Tuning a nanobody against a DUF4440 domain-containing protein

The starting design is a 114-residue nanobody that sits across a helix and the neighbouring strands of a DUF4440 domain-containing protein from Strongyloidea. Every structure and outcome here is a computed view of the interface, with nothing measured in a laboratory.

The target, possibly one domain of the full protein: MSSSEDAKSILKPILDEYSKALDDGDCDKAAEFYHPDSVLITTGRRCVYGRDEIKKELMEFDEIMGKTTTELSEEHYRMTGDYVIFSADFETTTENVGVIRGAFTQIWKKFGEKYLIIHDMF

The starting nanobody: QVQLQESGGGLVQAGGSLRLSCAASGSVSRVNAMGWYRQAPGKQREFVAISFQSIENYAGSVKGRFTISRDNAKNTVYLQMNSLEPEDTAVYYCNVFSDFEYYWGQGTQVTVSA

Computed backbone of the complex, before any changes:
């Protein structure tokens, strides 16, 4: 879809920067990609509100997993107005707990000149 | 502080099954990850399985034979071990990650005879 290609050209560079921060365990930087009022949902387990609490989740992820390397596949981008919906499958090689696989969906919204995550589910 | 109580170990013949349980008590409202490690005689402790967020993962040597599950209301994690082999003989340790601290059980012996 042409709007899907436009969405990808906008979001992919930002996603790459966010993904690198996560893989490097740079939770301060990774948390900056979340809006202050954003939510993180771990399906069937819990919902976390706000950038500060989400940063704690990212720090817990980093501690449990150790150094990671993540490959994405089945990437889907959909743009509507100021929103970009991104979903993908992930395969993450972890230092501590082997190779993990799953899927996620993120909603990014434009605020001024930059996009921030407002909803992250996996 | 979190206290862990493992149960369900024992002696079983090869091809048999066992189900391990680990109940967490104490300050359990912040429990995030629960999992299992094992240590065979003369070997280093090794990862077996983890339940964390929506992720459940296994060491390659047990994948397809072992299943981790979790009852969050009881703060209890289980390890269903099927098709047991003599090389699965080890002390199995429950592991919990809560509020940036790791907690370990005292271990439960699993012995698989030929």
């Amino acid at each position: 879809m042409s709007s899907s290609e436009d969405a990808k050209s906008i979001l992919k560079p930002i996603l790459d920067e966010y993904s690198k921060a996560l893989d490097d365990g740079d939770c301060d930087k990774a948390a900056e990609f979340y809006h202050p009022d954003s939510v993180l949902i771990t399906t069937g387990r819990r919902c976390v509100y706000g950038r500060d609490e989400i940063k704690k989740e990212l720090m817990e992820f980093d501690e449990i997993m150790g150094k990671t390397t993540t490959e994405l596949s089945e990437e889907h981008y959909r743009m509507t107005g100021d929103y970009v919906i991104f979903s993908a499958d992930f395969e993450t090689t972890t230092e501590n707990v082997g190779v993990i696989r799953g899927a996620f969906t993120q909603i990014w919204k434009k605020f001024g000149e930059k996009y921030l995550i407002i909803h992250d589910m996996f | 502080q979190v206290q862990l109580q493992e149960s369900g170990g024992g002696l079983v013949q090869a091809g048999g099954s066992l189900r391990l349980s680990c109940a967490a008590s104490g300050s359990v409202s912040r429990v995030n990850a629960m999992g299992w490690y094992r240590q065979a005689p003369g070997k280093q402790r090794e990862f077996v399985a983890i339940s964390f967020q929506s992720i459940e993962n296994y060491a390659g040597s047990v994948k397809g034979r072992f299943t981790i599950s979790r009852d969050n209301a009881k703060n209890t994690v289980y390890l269903q071990m099927n098709s047991l082999e003599p090389e699965d003989t080890a002390v199995y340790y429950c592991n919990v990650f809560s509020d940036f601290e790791y907690y370990w059980g005292q271990g439960t012996q699993v012995t698989v005879s030929a």

Numbering runs sequentially along each chain and follows no antibody scheme. The nanobody's CDR3 loop lays F97, F100 and Y102 along the target helix from K56 to I64, and N32 of CDR1 reaches the same helix. In CDR2, F52 rests against target F61, I64 and M65, while the residues after it meet the strands and loops around target T42, V97 and F122. Each new design is made from the best so far, called the incumbent, and compared with it.

1. Nanobody F97 lies against target E60, E63 and I64. If the incumbent acquires F to D at position 97, which direction does binding move? Sharply downward, the prediction says, and the incumbent stays. The design has no reliable pose from which to read contacts. A likely explanation is that aspartate both gives up a broad ring and brings a negative charge toward the target's glutamates.

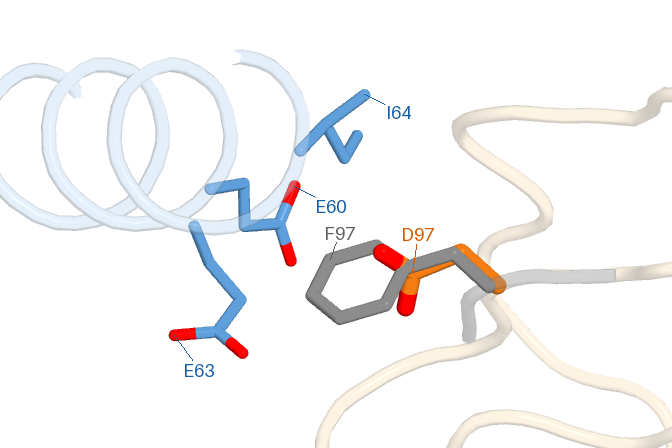
F to D at position 97, laid onto the earlier design's pose, with the old side chain in gray, the new one in orange and target E60, E63 and I64 in blue. Only one of the repeated predictions is pictured each time, with dashes for its possible hydrogen bonds; some don't hold up in repeat predictions, and the text doesn't count them.

2. Nanobody N32 hydrogen-bonds to target E60. Does N to H at position 32 give the target a stronger partner? No, a weaker one is predicted, and the replacement is dropped. Histidine hydrogen-bonds to target E57 and E60 and leans on E60 and I64. These added contacts do not explain the loss, though the larger ring may be awkward to fit so near the helix.

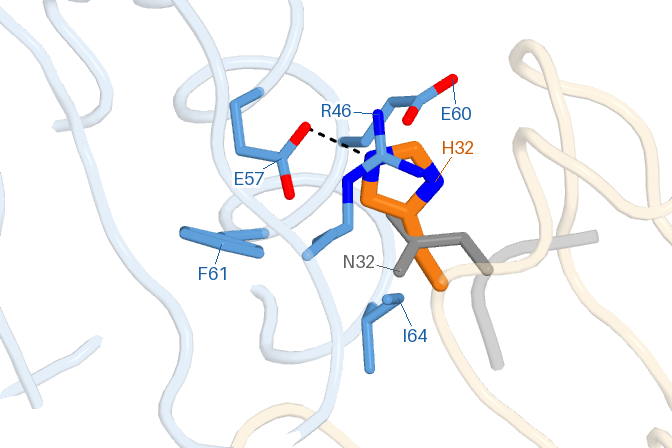
N to H at position 32, with target R46, E57, E60, F61 and I64.

3. Return to nanobody F97 and its contacts with target E60, E63 and I64. Does a design with F to V at position 97 bind less well than the incumbent? Yes, it is expected to bind less well, so phenylalanine stays. No dependable pose emerges. Valine is nonpolar and uncharged, which suggests that the reach of the ring matters here and that charge is only part of aspartate's trouble.

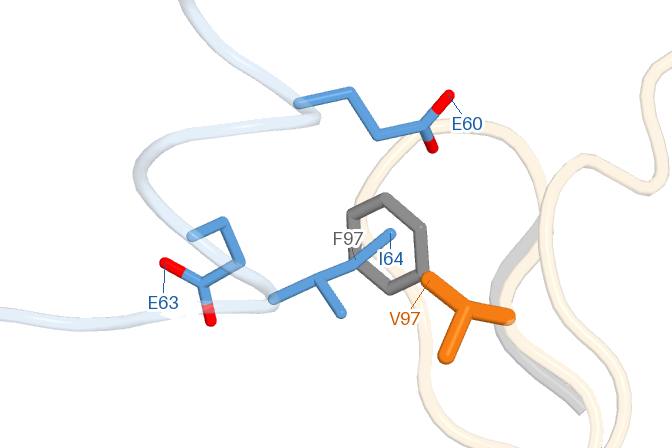
F to V at position 97, with target E60, E63 and I64.

4. Nanobody N32 hydrogen-bonds to target E60, and nanobody S54 to the backbone of target F122. Suppose the incumbent takes both N to A at position 32 and S to N at position 54: where does binding go? Far upward, by prediction, and this design becomes the incumbent. Alanine only grazes target E60. Asparagine keeps the backbone bond and also settles against target T42 and F122, while nanobody R30 comes to rest on target R46. More room at the helix, a fuller fit at the strands, or both could be responsible, since the replacements arrive together.

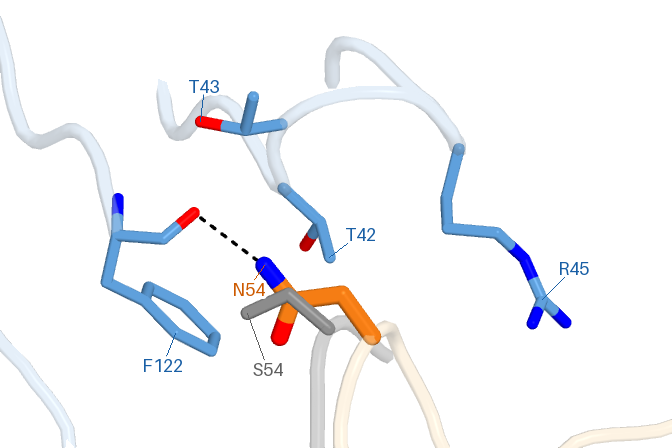
S to N at position 54, with target T42, T43, R45 and F122.

5. Nanobody V31, in CDR1, makes no lasting contact with the target. Would V to I at position 31 make a stronger partner? Yes, the computed partner is stronger, and isoleucine is carried forward. It makes no lasting contact either. Elsewhere, nanobody F52 gains target E60 and loses target I100, and nanobody Q53 leaves target F61. The effect may be indirect, through the shape of the loops, but the contacts do not settle it.

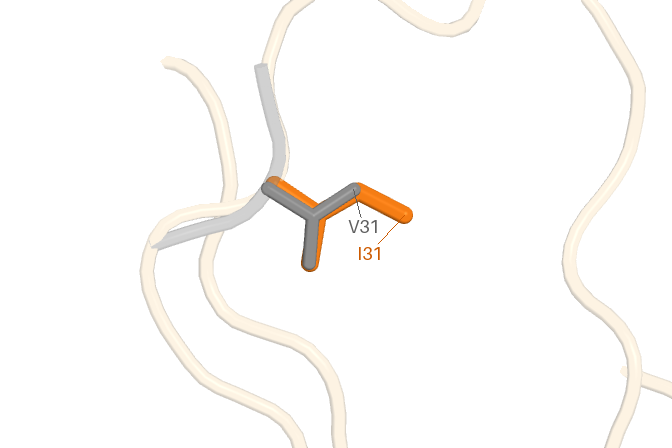
V to I at position 31, with no target residue near enough to draw.

6. Nanobody N57, in CDR2, hydrogen-bonds to the backbone of target V97 and V99 and touches target I100. Does N to H at position 57 leave the design binding less well? Yes, far less well in the prediction, and the incumbent stands. The design cannot be placed on the target with confidence. Histidine can form hydrogen bonds, but its ring probably cannot meet this backbone at the distances and angles that a compact amide does.

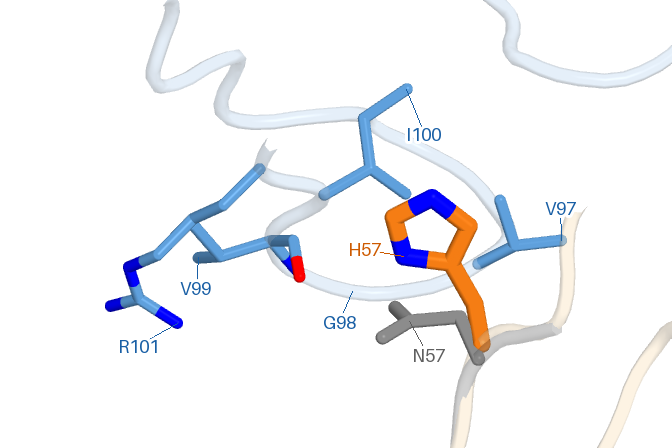
N to H at position 57, laid onto the earlier design's pose, with target V97, G98, V99, I100 and R101.

7. Nanobody R30 now forms a salt bridge with target E60 and lies against target R46, despite the arginines' shared charge. With R to K at position 30, which way would binding move? Downward, according to the prediction, so arginine remains. Lysine holds no steady contact with the target. Positive charge alone seems insufficient, perhaps because arginine's longer reach and flat tip let it pack and pair at once.

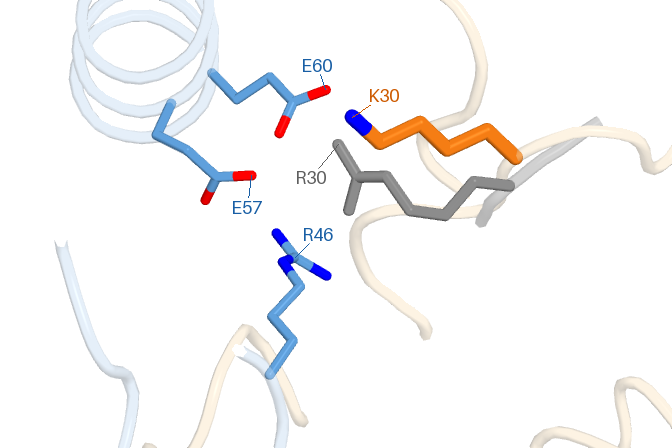
R to K at position 30, with target R46, E57 and E60.

8. Nanobody Y102 hydrogen-bonds to the backbone of target E63. Does Y to F at position 102 offer the target a stronger partner? No, a roughly equivalent one is predicted, and the incumbent keeps tyrosine. Phenylalanine lacks the hydroxyl and the bond but rests on target E63 and I64, while nanobody A32 loses touch with target E60. The ring's packing plausibly makes up for the missing bond.

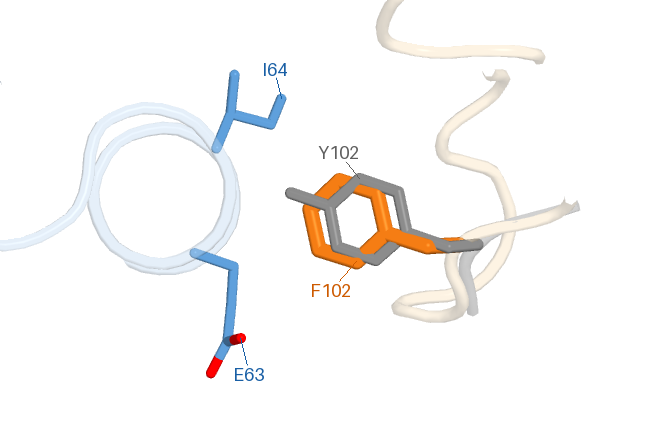
Y to F at position 102, with target E63 and I64.

9. Nanobody F100 covers target M59 and E60 on the helix. Does the design with F to R at position 100 bind less well than the incumbent? Yes, its modelled binding is much poorer, and it is set aside. Arginine forms a salt bridge with target E63, but hydrogen bonds disappear between nanobody Q53 and target E57, and between nanobody N54 and the backbone of target T43. Even on an acidic helix, a charge pair apparently does not repay the loss of nonpolar packing.

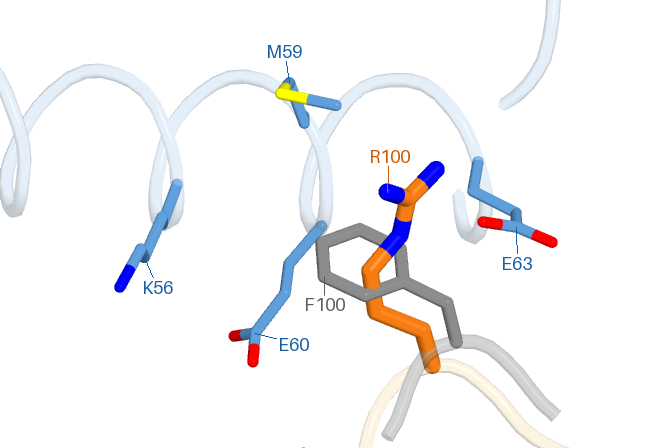
F to R at position 100, with target K56, M59, E60 and E63.

10. Nanobody N57 still bonds to the backbone of target V97 and V99 and touches I100 beside them. If the incumbent takes N to L at position 57, where does binding head? Steeply downward, as computed, so asparagine is retained. Leucine nestles against target M65, V97 and I100. Nanobody F100 also gains target K56, while nanobody R30 slips off target R46. Leucine is close to asparagine in shape but has no polar tip, which points to the lost backbone bonds as the cost.

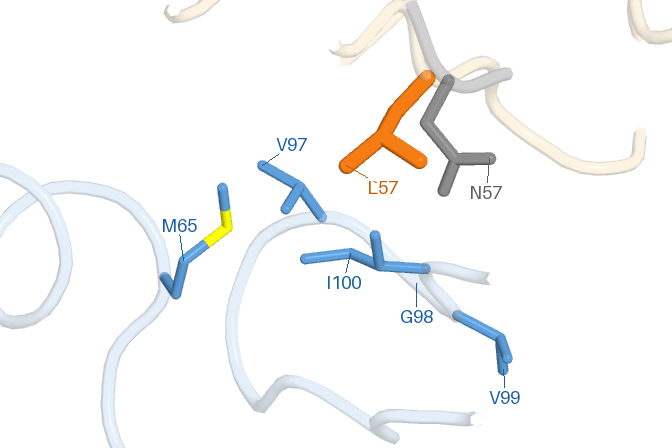
N to L at position 57, with target M65, V97, G98, V99 and I100.

11. Consider again the bond from nanobody Y102 to the backbone of target E63. Does Y to E at position 102 produce a stronger partner? No, the predicted partner is far weaker, and the incumbent is unchanged. Glutamate finds no stable contact. Nanobody F52 and F97 both lose target E60, although framework residue Y37 gains a hydrogen bond to the backbone of target N96. Since phenylalanine is tolerated here, the likely causes are the missing ring and a negative charge beside target E63.

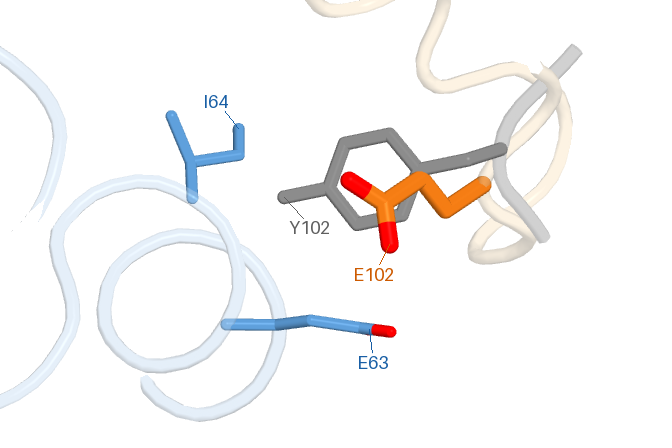
Y to E at position 102, with target E63 and I64.

12. Nanobody Q53 touches target T42 and F122, hydrogen-bonds to target E57, and bonds through its own backbone to target R45. Does Q to A at position 53 make the design bind less well? No, it is predicted to bind better, and it becomes the incumbent. Alanine keeps the backbone bond and fits against target F61 and F122, while nanobody F52 shifts from target E60 back to I100. A methyl group may suit these aromatic neighbours better than a long, flexible polar chain, even at the price of a hydrogen bond.

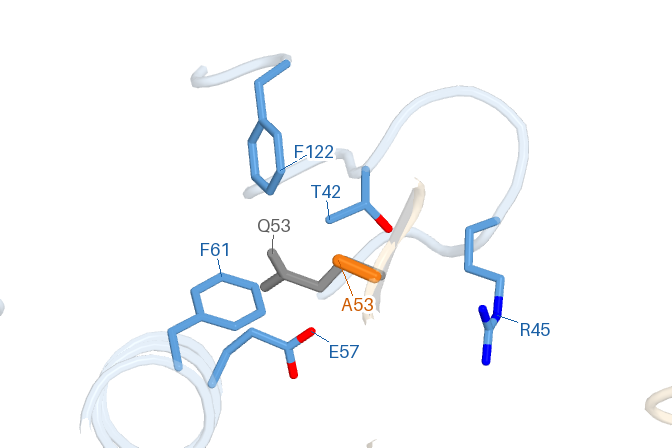
Q to A at position 53, with target T42, R45, E57, F61 and F122.

13. Nanobody A32 sits against target E60. Given A to T at position 32, which direction would binding take? The prediction is a large drop, so alanine stays. Threonine hydrogen-bonds to target R46 and E60 and presses on E60, F61 and I64, and nanobody I31, R70 and D99 gain contacts too. However, nanobody R30 no longer rests on target R46, nanobody F52 leaves target I100, and nanobody N54 loses its bond to the backbone of target T43. As with histidine, extra bulk here may disturb the fit by more than the new contacts are worth.

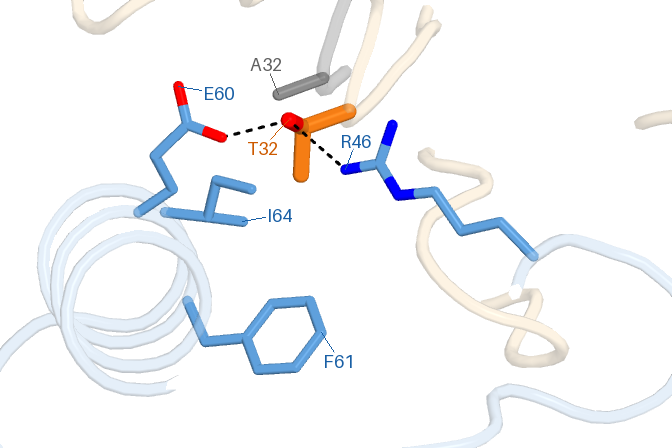
A to T at position 32, with target R46, E60, F61 and I64.

14. Nanobody I50, in CDR2, touches V97 in a target loop. Does I to V at position 50 give the target a stronger partner? No, the two are computed to be about equal, and isoleucine is kept. Valine touches the same residue, so isoleucine's extra carbon seems to add little.

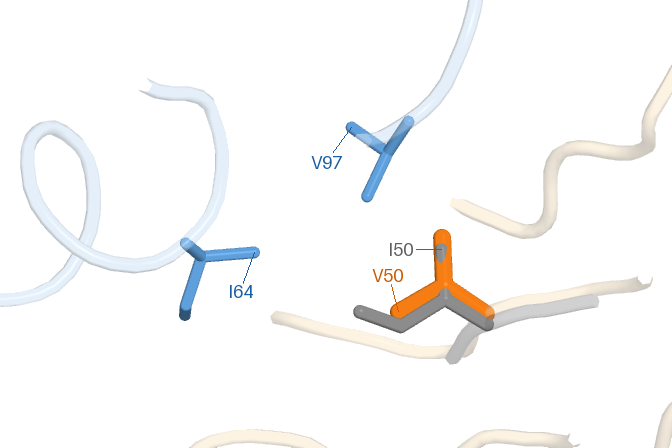
I to V at position 50, with target I64 and V97.

15. Nanobody F97 lies on target E60, E63 and I64, and nanobody F100 on target M59 and E60. With F to K at position 97 and F to L at position 100, does the design bind less well? Yes, predicted binding falls, and neither replacement is kept. Lysine forms salt bridges with target E60 and E63 and touches E63 and I64. Leucine retains target M59 and E60 and bonds to E60 through its own backbone. Among other shifts, nanobody R30 trades target R46 and E60 for a salt bridge with target E53, and nanobody F52 loses target I100. The helix may prefer rings to complementary charge, but the loss cannot be assigned to either replacement alone.

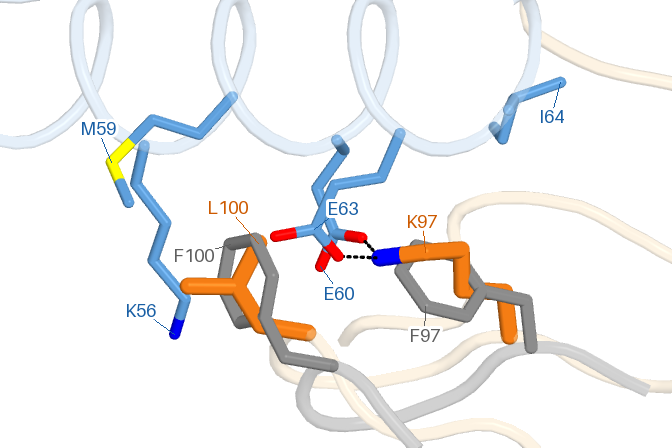
F to K at position 97 and F to L at position 100, with target K56, M59, E60, E63 and I64.

16. Nanobody N57 holds the backbone of target V97 and V99 and rests on target I100. If the incumbent acquires N to I at position 57, which way does binding move? Far downward, the prediction indicates, and the incumbent stays. Isoleucine contacts target M65, V97 and I100 without the backbone bonds. Nanobody F52 moves from target I100 to E60, and nanobody A53 loses target F61. Taken with histidine and leucine, this suggests a need for precisely placed hydrogen bonds that nonpolar contact cannot meet.

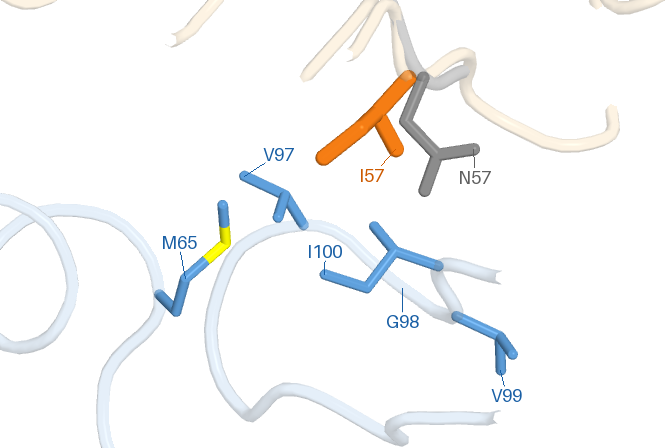
N to I at position 57, with target M65, V97, G98, V99 and I100.

The best design overall is design 12, which carries V to I at position 31, N to A at position 32, Q to A at position 53 and S to N at position 54. Its interface is modelled with confidence, and it is predicted to bind far better than the starting nanobody.

Its sequence: QVQLQESGGGLVQAGGSLRLSCAASGSVSRIAAMGWYRQAPGKQREFVAISFANIENYAGSVKGRFTISRDNAKNTVYLQMNSLEPEDTAVYYCNVFSDFEYYWGQGTQVTVSA

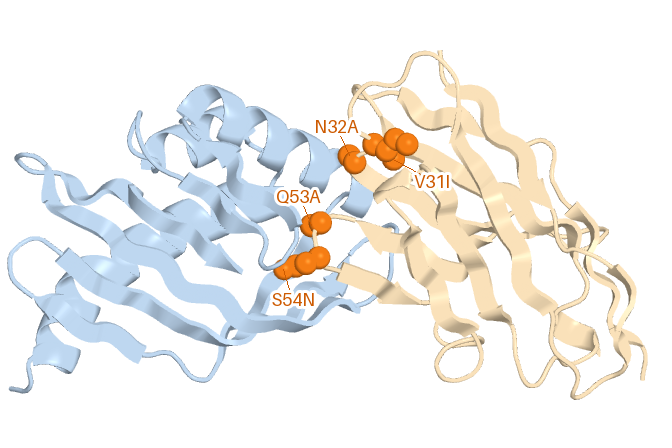
The whole final complex, with the target in pale blue, the nanobody in pale orange and the side chains that differ from the start as orange spheres.

What does this target want from a binder? Along its helix, the predictions favor aromatic side chains despite the many glutamates: phenylalanine at nanobody positions 97 and 100, and either tyrosine or phenylalanine at 102. Nanobody F52 also fits against this helix, though no replacement tests it. Where the target offers backbone, they favor asparagine, clearly at nanobody position 57, facing target V97 and V99, and possibly at 54, facing target T43 and F122, whose contribution is never isolated. Elsewhere on the nanobody they favor small alanines at 32 and 53, arginine over lysine at 30 and isoleucine over valine at 31, while position 50 accepts isoleucine or valine.

The predictions argue against exchanging the CDR3 rings for charged side chains, shrinking position 97 to valine, enlarging position 32 or giving up the amide at 57. They also caution against judging a replacement by the bonds it adds, since a new hydrogen bond or salt bridge on this surface often comes with weaker predicted binding.